Client: The target is the molybdopterin synthase sulfur carrier subunit from Halieaceae: MIKVLFFGQVRELLGCDEKRIPFDSASADLDGLQAVLCADGGDAWREVLQQENMIRAVNQEVASGNPPLTDGDEVAFFPPVTGG

The starting minibinder is: GPEEEAADIRLYTDAFLEVMHYYLKDYGIDAEALNASRERIFEEARRLARVIPNPADVQAEAVRRVVPLSPRAQRGLRGARELFRLMLW

Modelled complex:
């Protein structure tokens, strides 16, 4: 299982602070995991998660590009903060 | 105006505390104590925003002044500040 955390506006708009996703070939990298979330959640989840400048982290480190995932990983989505 | 500025600072404080929860749980910070200090952190951030221009520095310093942090938690606070900097723009 991969543990997925949602913060700030992402959590508020999706009504979800945590979700667990099976680790398999579809979720074997960060982009794949995000695609699974969007497929499960539909247009509402795609609109939120595909917004510009989303910060993605794996195991408390900011991800650059599309890193691979392993079973038991923790992924977090942080939206940009508006204002200023 | 002053009310828009305060609302922005409150948004920043709320977002920063969520980042701290993510980064500092492994550094031994008490999430309940952090949340109990939310209003005090916000008020300190309002005062600091008058003299510190960077919003991430404002929030990190407000937490440092309001919440007792072990040396380990202070190291984690630096990581939280840097992640929050990436979230701003």
């Amino acid at each position: 299982m991969i543990k997925v955390l949602f913060f700030g506006q992402v959590r508020e708009l999706l009504g979800c602070d945590e979700k667990r996703i099976p680790f398999d070939s579809a979720s074997a990298d960060l982009d794949g995991l995000q695609a699974v979330l969007c497929a499960d959640g539909g247009d509402a989840w795609r609109e939120v998660l595909q917004q510009e400048n989303m910060i993605r982290a794996v195991n408390q480190e900011v991800a650059s590009g599309n890193p691979p995932l392993t079973d038991g990983d923790e992924v977090a989505f942080f939206p940009p903060v508006t204002g200023g | 105006g002053p009310e828009e500025e305060a609302a922005d600072i409150r948004l920043y404080t709320d977002a920063f505390l969520e980042v701290m929860h993510y980064y500092l749980k492994d550094y031994g910070i008490d999430a309940e104590a952090l949340n109990a200090s939310r209003e005090r952190i916000f008020e300190e951030a309002r005062r600091l925003a008058r003299v510190i221009p960077n919003p991430a520095d404002v929030q990190a310093e407000a937490v440092r002044r309001v919440v007792p942090l072990s040396p380990r938690a202070q190291r984690g606070l630096r990581g939280a500040r840097e992640l929050f900097r990436l979230m701003l723009w």

Consultant: Every structure and binding effect here is a computed prediction, not a measurement.

Client: How should the binder's D26R variant rank against the starting design?

Consultant: About level, by prediction. This reverses a charge on helix 1, but neither version settles into a reliable pose, so contacts explain nothing. The start remains the incumbent, our best so far.

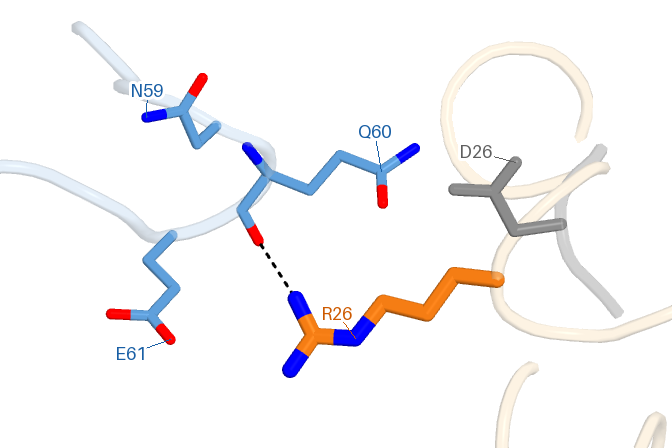
D26R near target N59, Q60 and E61, with the old side chain gray, the new orange and target residues blue. Each close-up shows one of several predicted models, with close polar atoms joined by dashes; some don't hold up in repeat predictions, and the text doesn't count them.

Client: Is Y22F/K25E enhancing, neutral or detrimental for affinity?

Consultant: Detrimental, as modelled, so both substitutions are dropped. Helix 1 loses a hydroxyl and swaps a positive charge for a negative one. With placement still uncertain, neither can be blamed alone.

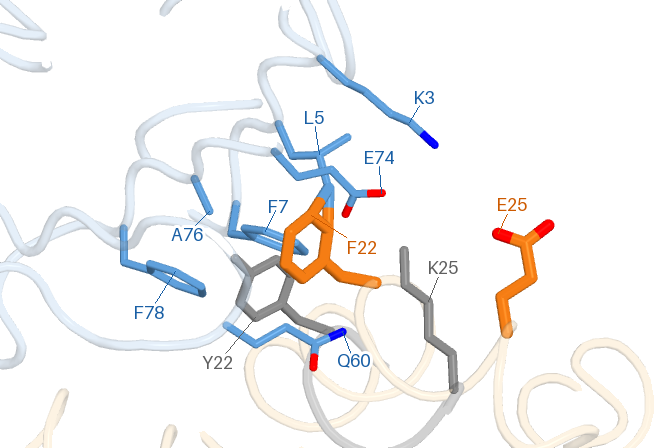
Y22F/K25E with target K3, L5, F7, Q60, E74, A76 and F78.

Client: After Y22H/K25T, how well does it bind?

Consultant: Probably less well, the predictions say, so the incumbent stays. The same positions get a smaller, more polar ring and a short, uncharged side chain, but no trustworthy pose shows why that hurts.

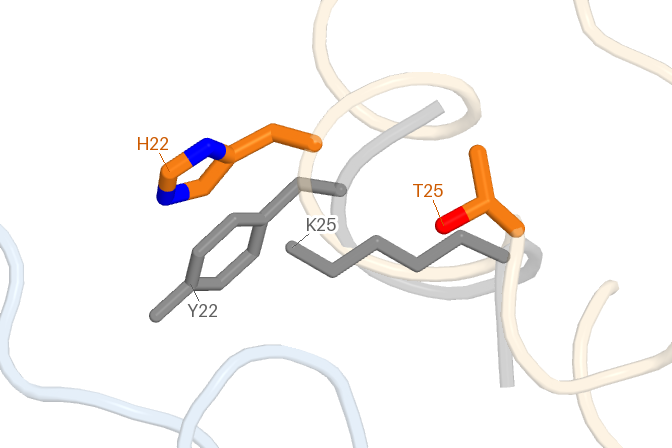
Y22H/K25T, with the old binder laid onto the new pose.

Client: True or false: with G79R, the binder no longer binds as well as the incumbent.

Consultant: False; it is predicted to bind far better, and a well-defined pose appears. Where glycine offers no side chain, R79 on helix 4 forms a salt bridge with target E61 and hydrogen-bonds to the backbone of target Q60. These bonds plausibly anchor the binder against that loop. This candidate becomes the incumbent.

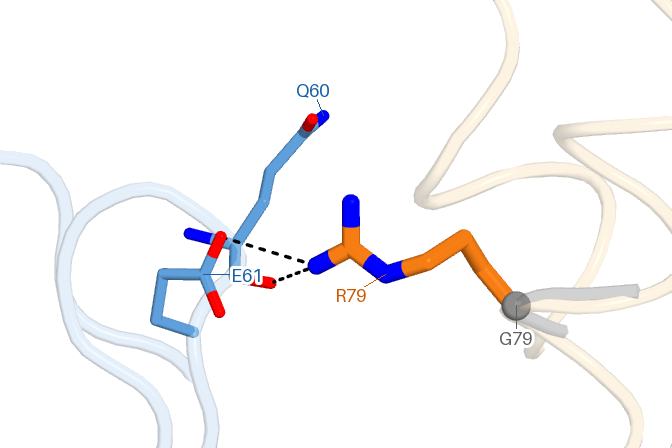
G79R with target Q60 and E61.

Client: Is Y12I/D26P likely to make the binder stickier?

Consultant: No, it is predicted to be far less sticky, with no dependable pose. On the incumbent's helix 1, Y12 rests against target V81 and G83, while D26 hydrogen-bonds to target Q60. Isoleucine has less reach, and proline may distort the helix; either could be responsible.

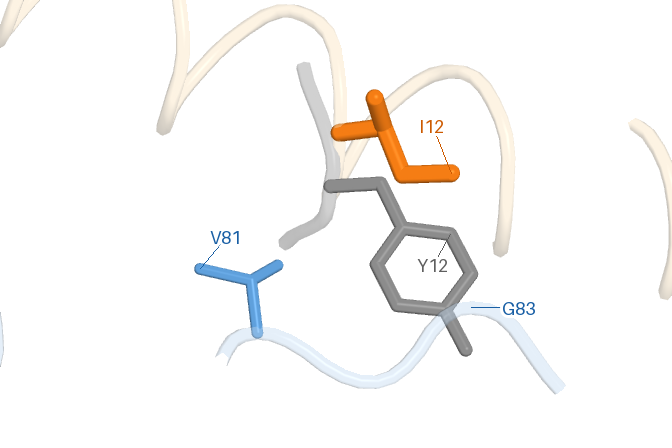
Y12I with target V81 and G83.

Client: Rate D8S/Y22W as positive, negative or null for affinity.

Consultant: Negative, by prediction. On helix 1, S8 still touches target G83 but lacks D8's hydrogen bond to the backbone of target G84. W22 keeps the tyrosine's packing partners but loses its hydrogen bonds to target Q60. New contacts, including binder L88 against target V81, apparently fail to compensate.

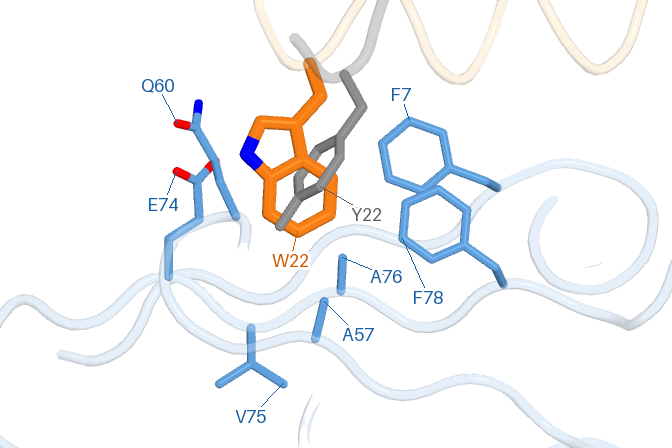
Y22W with target F7, Q60, E74, A76 and F78.

Client: Where does Y23H rank against the incumbent?

Consultant: Far below it in predicted binding, and the pose becomes uncertain. Binder Y23, on helix 1, lies against target Q60. Histidine's smaller, more polar ring may cover that glutamine poorly, though this modest contact hardly explains so large a drop.

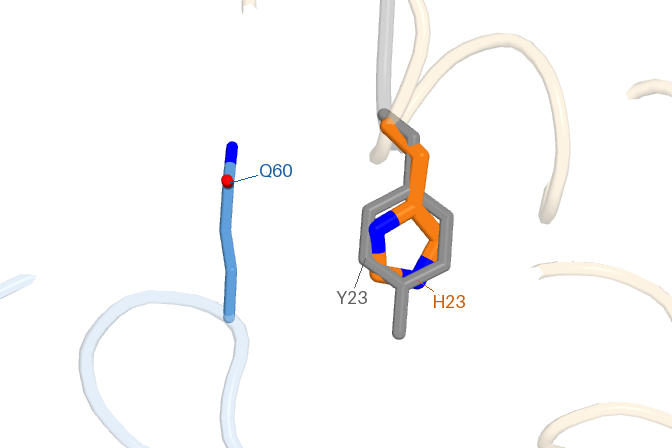
Y23H beside target Q60.

Client: How would you classify the effect of E18D/Y23L on affinity?

Consultant: Detrimental, as computed. On helix 1, D18 retains glutamate's salt bridge with target R11 and hydrogen bond to the backbone of target G8. But L23 only grazes target Q60, binder D26 loses its hydrogen bond there, and binder L83 leaves target F78. Looser packing may be the cost, though neither substitution is isolated.

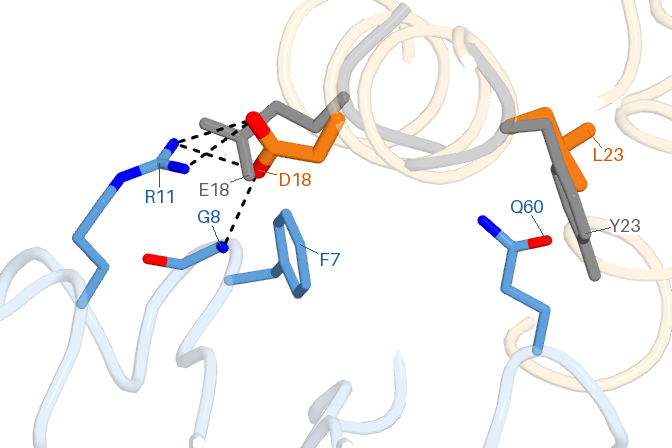
E18D/Y23L with target F7, G8, R11 and Q60.

Client: How well does it bind after M87F?

Consultant: Far less well, in the prediction, with no settled pose. M87 on helix 4 fits against target F78 and V81, and its backbone hydrogen-bonds to that valine's backbone. A rigid ring probably cannot fit where flexible methionine does, although both are hydrophobic.

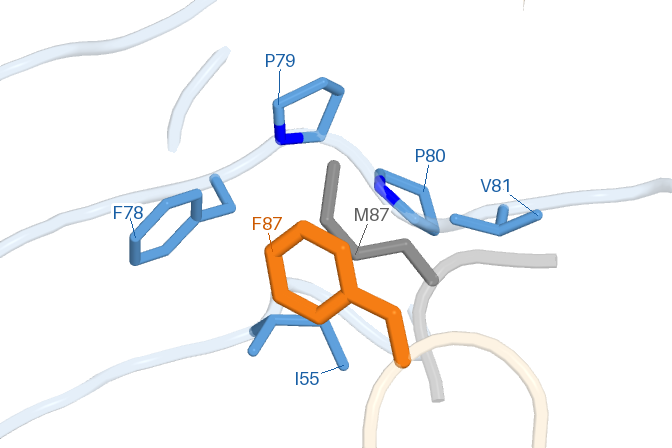
M87F with target I55, F78, P79, P80 and V81.

Client: True or false: E18K leaves it binding less well than the incumbent.

Consultant: True, predicted binding falls sharply and the placement becomes unreliable. Binder E18 pairs with target R11 and hydrogen-bonds to the backbone of target G8. Aspartate preserves both interactions, whereas lysine would forfeit them and face another positive charge, so an acid seems important here.

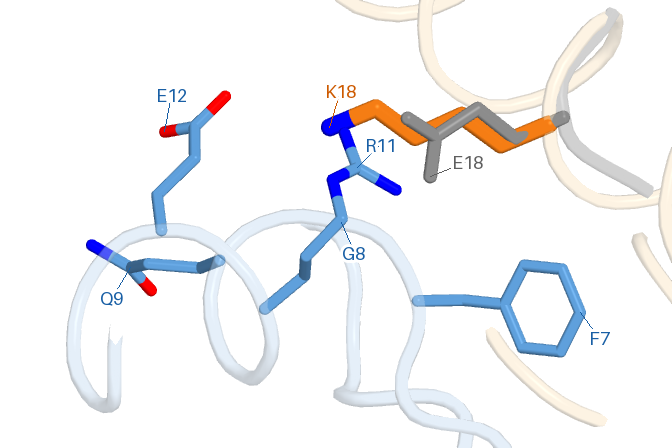
E18K laid onto the earlier pose, near target F7, G8 and R11.

Client: Would Y23R/L86I make it stickier?

Consultant: No, it is expected to be much less sticky, and no clear pose emerges. Binder Y23 gives up its ring against target Q60, while L86, which meets target I55 and V62 from helix 4, changes its branching. The Y23H result makes the lost tyrosine a suspect, but isoleucine may contribute.

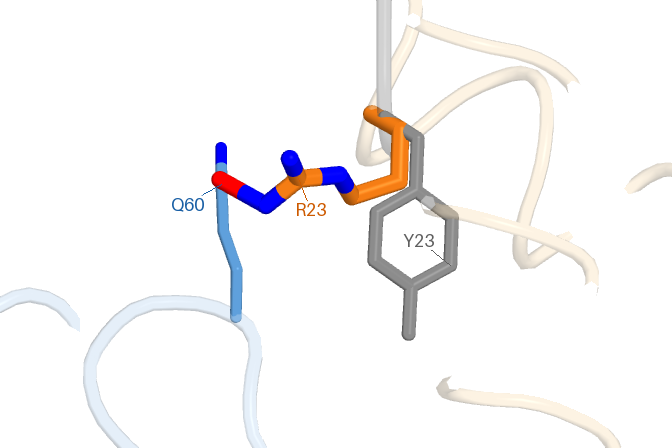
Y23R beside target Q60.

Client: Is L86K positive, negative or null for affinity?

Consultant: Null, most likely, going by the model. K86 keeps touching target V62 but lets go of target I55, which binder M87 picks up. Binder Y23 also gains a hydrogen bond to the backbone of target Q60. Lysine's long hydrocarbon stem may partly stand in for leucine. The incumbent still carries only G79R.

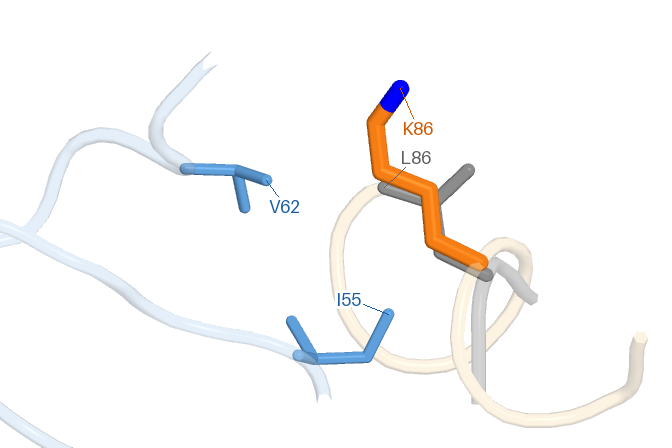
L86K with target I55 and V62.

Client: How should Y22W alone be ranked?

Consultant: Below the incumbent in predicted binding. Binder Y22 nestles among target L5, F7, Q60, A76 and F78, with hydrogen bonds to Q60. Tryptophan adds contact with target A57 and E74, and binder K25 gains a salt bridge with E74, but those hydrogen bonds disappear. A precise polar fit seems to outweigh extra surface.

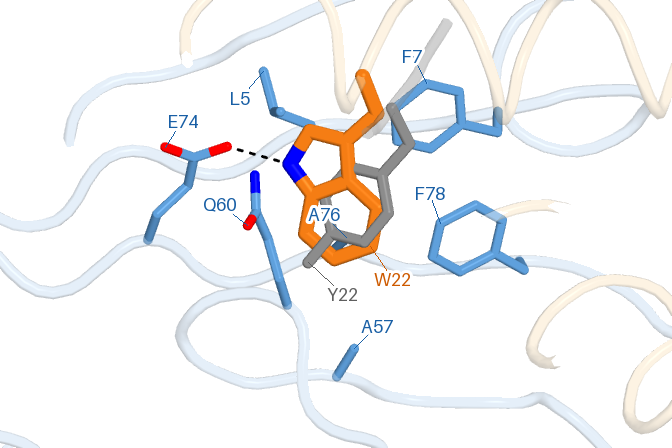
Y22W among target L5, F7, A57, Q60, E74, A76 and F78.

Client: Classify L83A: enhancing, neutral or detrimental?

Consultant: Strongly detrimental to predicted affinity, leaving no credible pose. L83 on helix 4 presses against target F78, on a strand. Alanine is probably too short to reach that ring, leaving a gap in the hydrophobic interface.

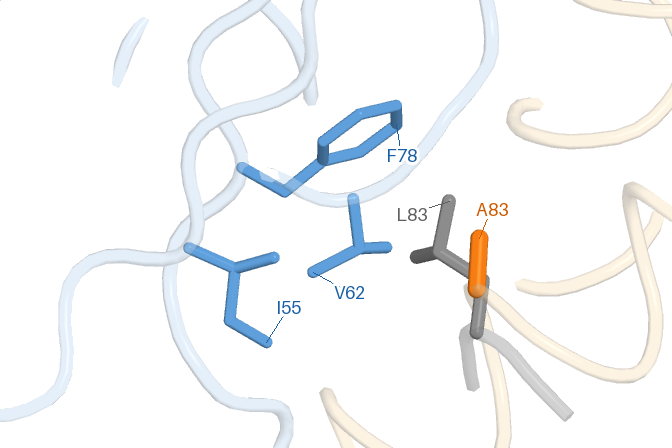
L83A with target I55, V62 and F78.

Client: After A15T/K25E, how well does the candidate bind?

Consultant: Probably less well, as modelled. On helix 1, T15 sits against target V81, which alanine only brushes. K25 lies near the like-charged target K3, whereas E25 makes no lasting target contact. Both changes look harmless or helpful, so the contacts don't explain the decline.

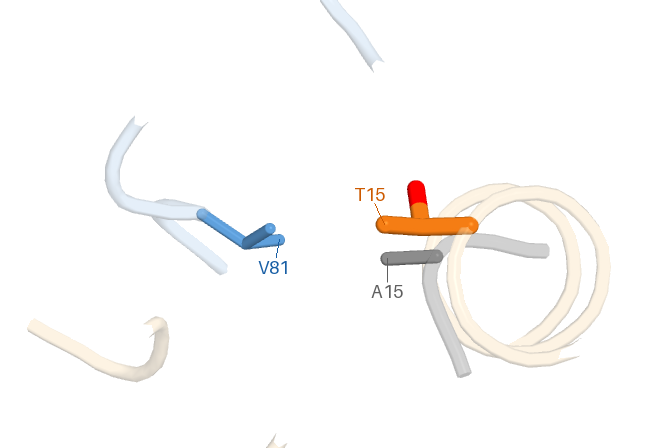
A15T beside target V81.

Client: True or false: adding D26R, now alongside G79R, weakens binding.

Consultant: False; predicted binding improves, and G79R/D26R becomes the incumbent. Both aspartate and arginine touch and hydrogen-bond to target Q60, so the gain may come from a positive charge near target E61. The same substitution is neutral in the starting design, perhaps because it helps only once the binder is anchored.

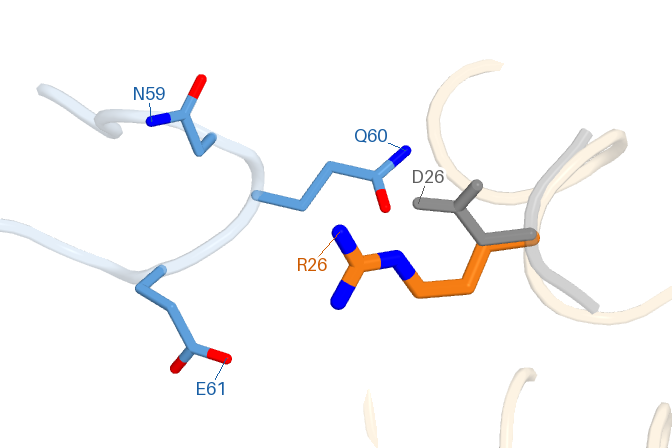
D26R with target N59, Q60 and E61.

Client: Is Y22K likely to make this incumbent stickier?

Consultant: No, far less sticky by prediction, and without a defined pose. Lysine removes the ring that covers target L5, F7, A76 and F78, and would put a charge on that nonpolar patch. Tryptophan's milder penalty suggests that an aromatic ring preserves part of the fit.

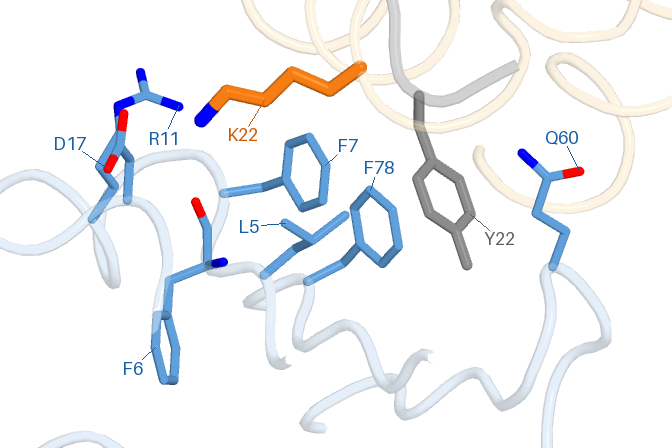
Y22K laid onto the earlier pose, with target L5, F7, Q60 and F78.

Client: How do you rate L24A/W89Q for affinity?

Consultant: Strongly positive, by prediction, so both are kept. Position 24 on helix 1 has no persistent target contact either way. In the binder's terminal loop, W89 leans on target N53 and shares a backbone hydrogen bond with target V81, while Q89 merely skims target N53 and P80. Binder D8 and L83 also lose contact with target G83 and V62, respectively. These losses don't explain the gain; less bulk might let the binder seat better, but neither substitution can be credited alone.

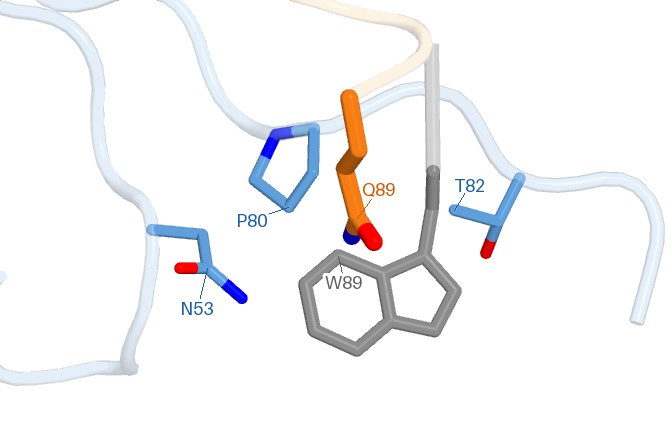
W89Q near target N53, P80 and T82, with the old binder laid onto the new pose.

Client: Which design is best overall?

Consultant: The one carrying L24A/D26R/G79R/W89Q, with a confidently modelled interface and predicted binding far above the start: GPEEEAADIRLYTDAFLEVMHYYAKRYGIDAEALNASRERIFEEARRLARVIPNPADVQAEAVRRVVPLSPRAQRGLRRARELFRLMLQ

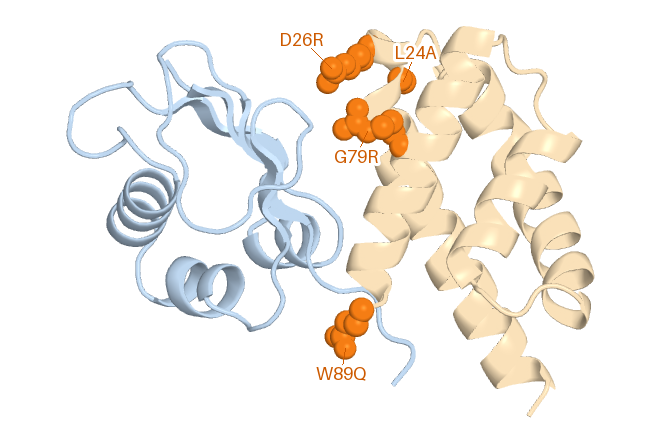
The final complex, target pale blue and binder pale orange, with side chains that differ from the start as orange spheres.

Client: What does this target want from a binder?

Consultant: The predictions favor a hydrophobic center flanked by matched charges. Binder position 79 wants arginine for target E61 and the Q60 backbone, and position 18 an acid for target R11 and the G8 backbone. Tyrosine at 22 covers the patch around target F7 and F78 while bonding to target Q60, which binder Y23 and R26 also contact. On helix 4, leucine at 83 and flexible methionine at 87 suit target F78, with M87 also gripping target V81. Binder L11, Y12 and V19 add packing on those same target residues.

Binder position 86 tolerates lysine, and smaller residues at 24 and 89 are favored as a pair. The predictions argue against lysine at 18 or 22, bulky rings such as tryptophan at 22 or phenylalanine at 87, replacing the tyrosine at 23, and trimming 83 to alanine.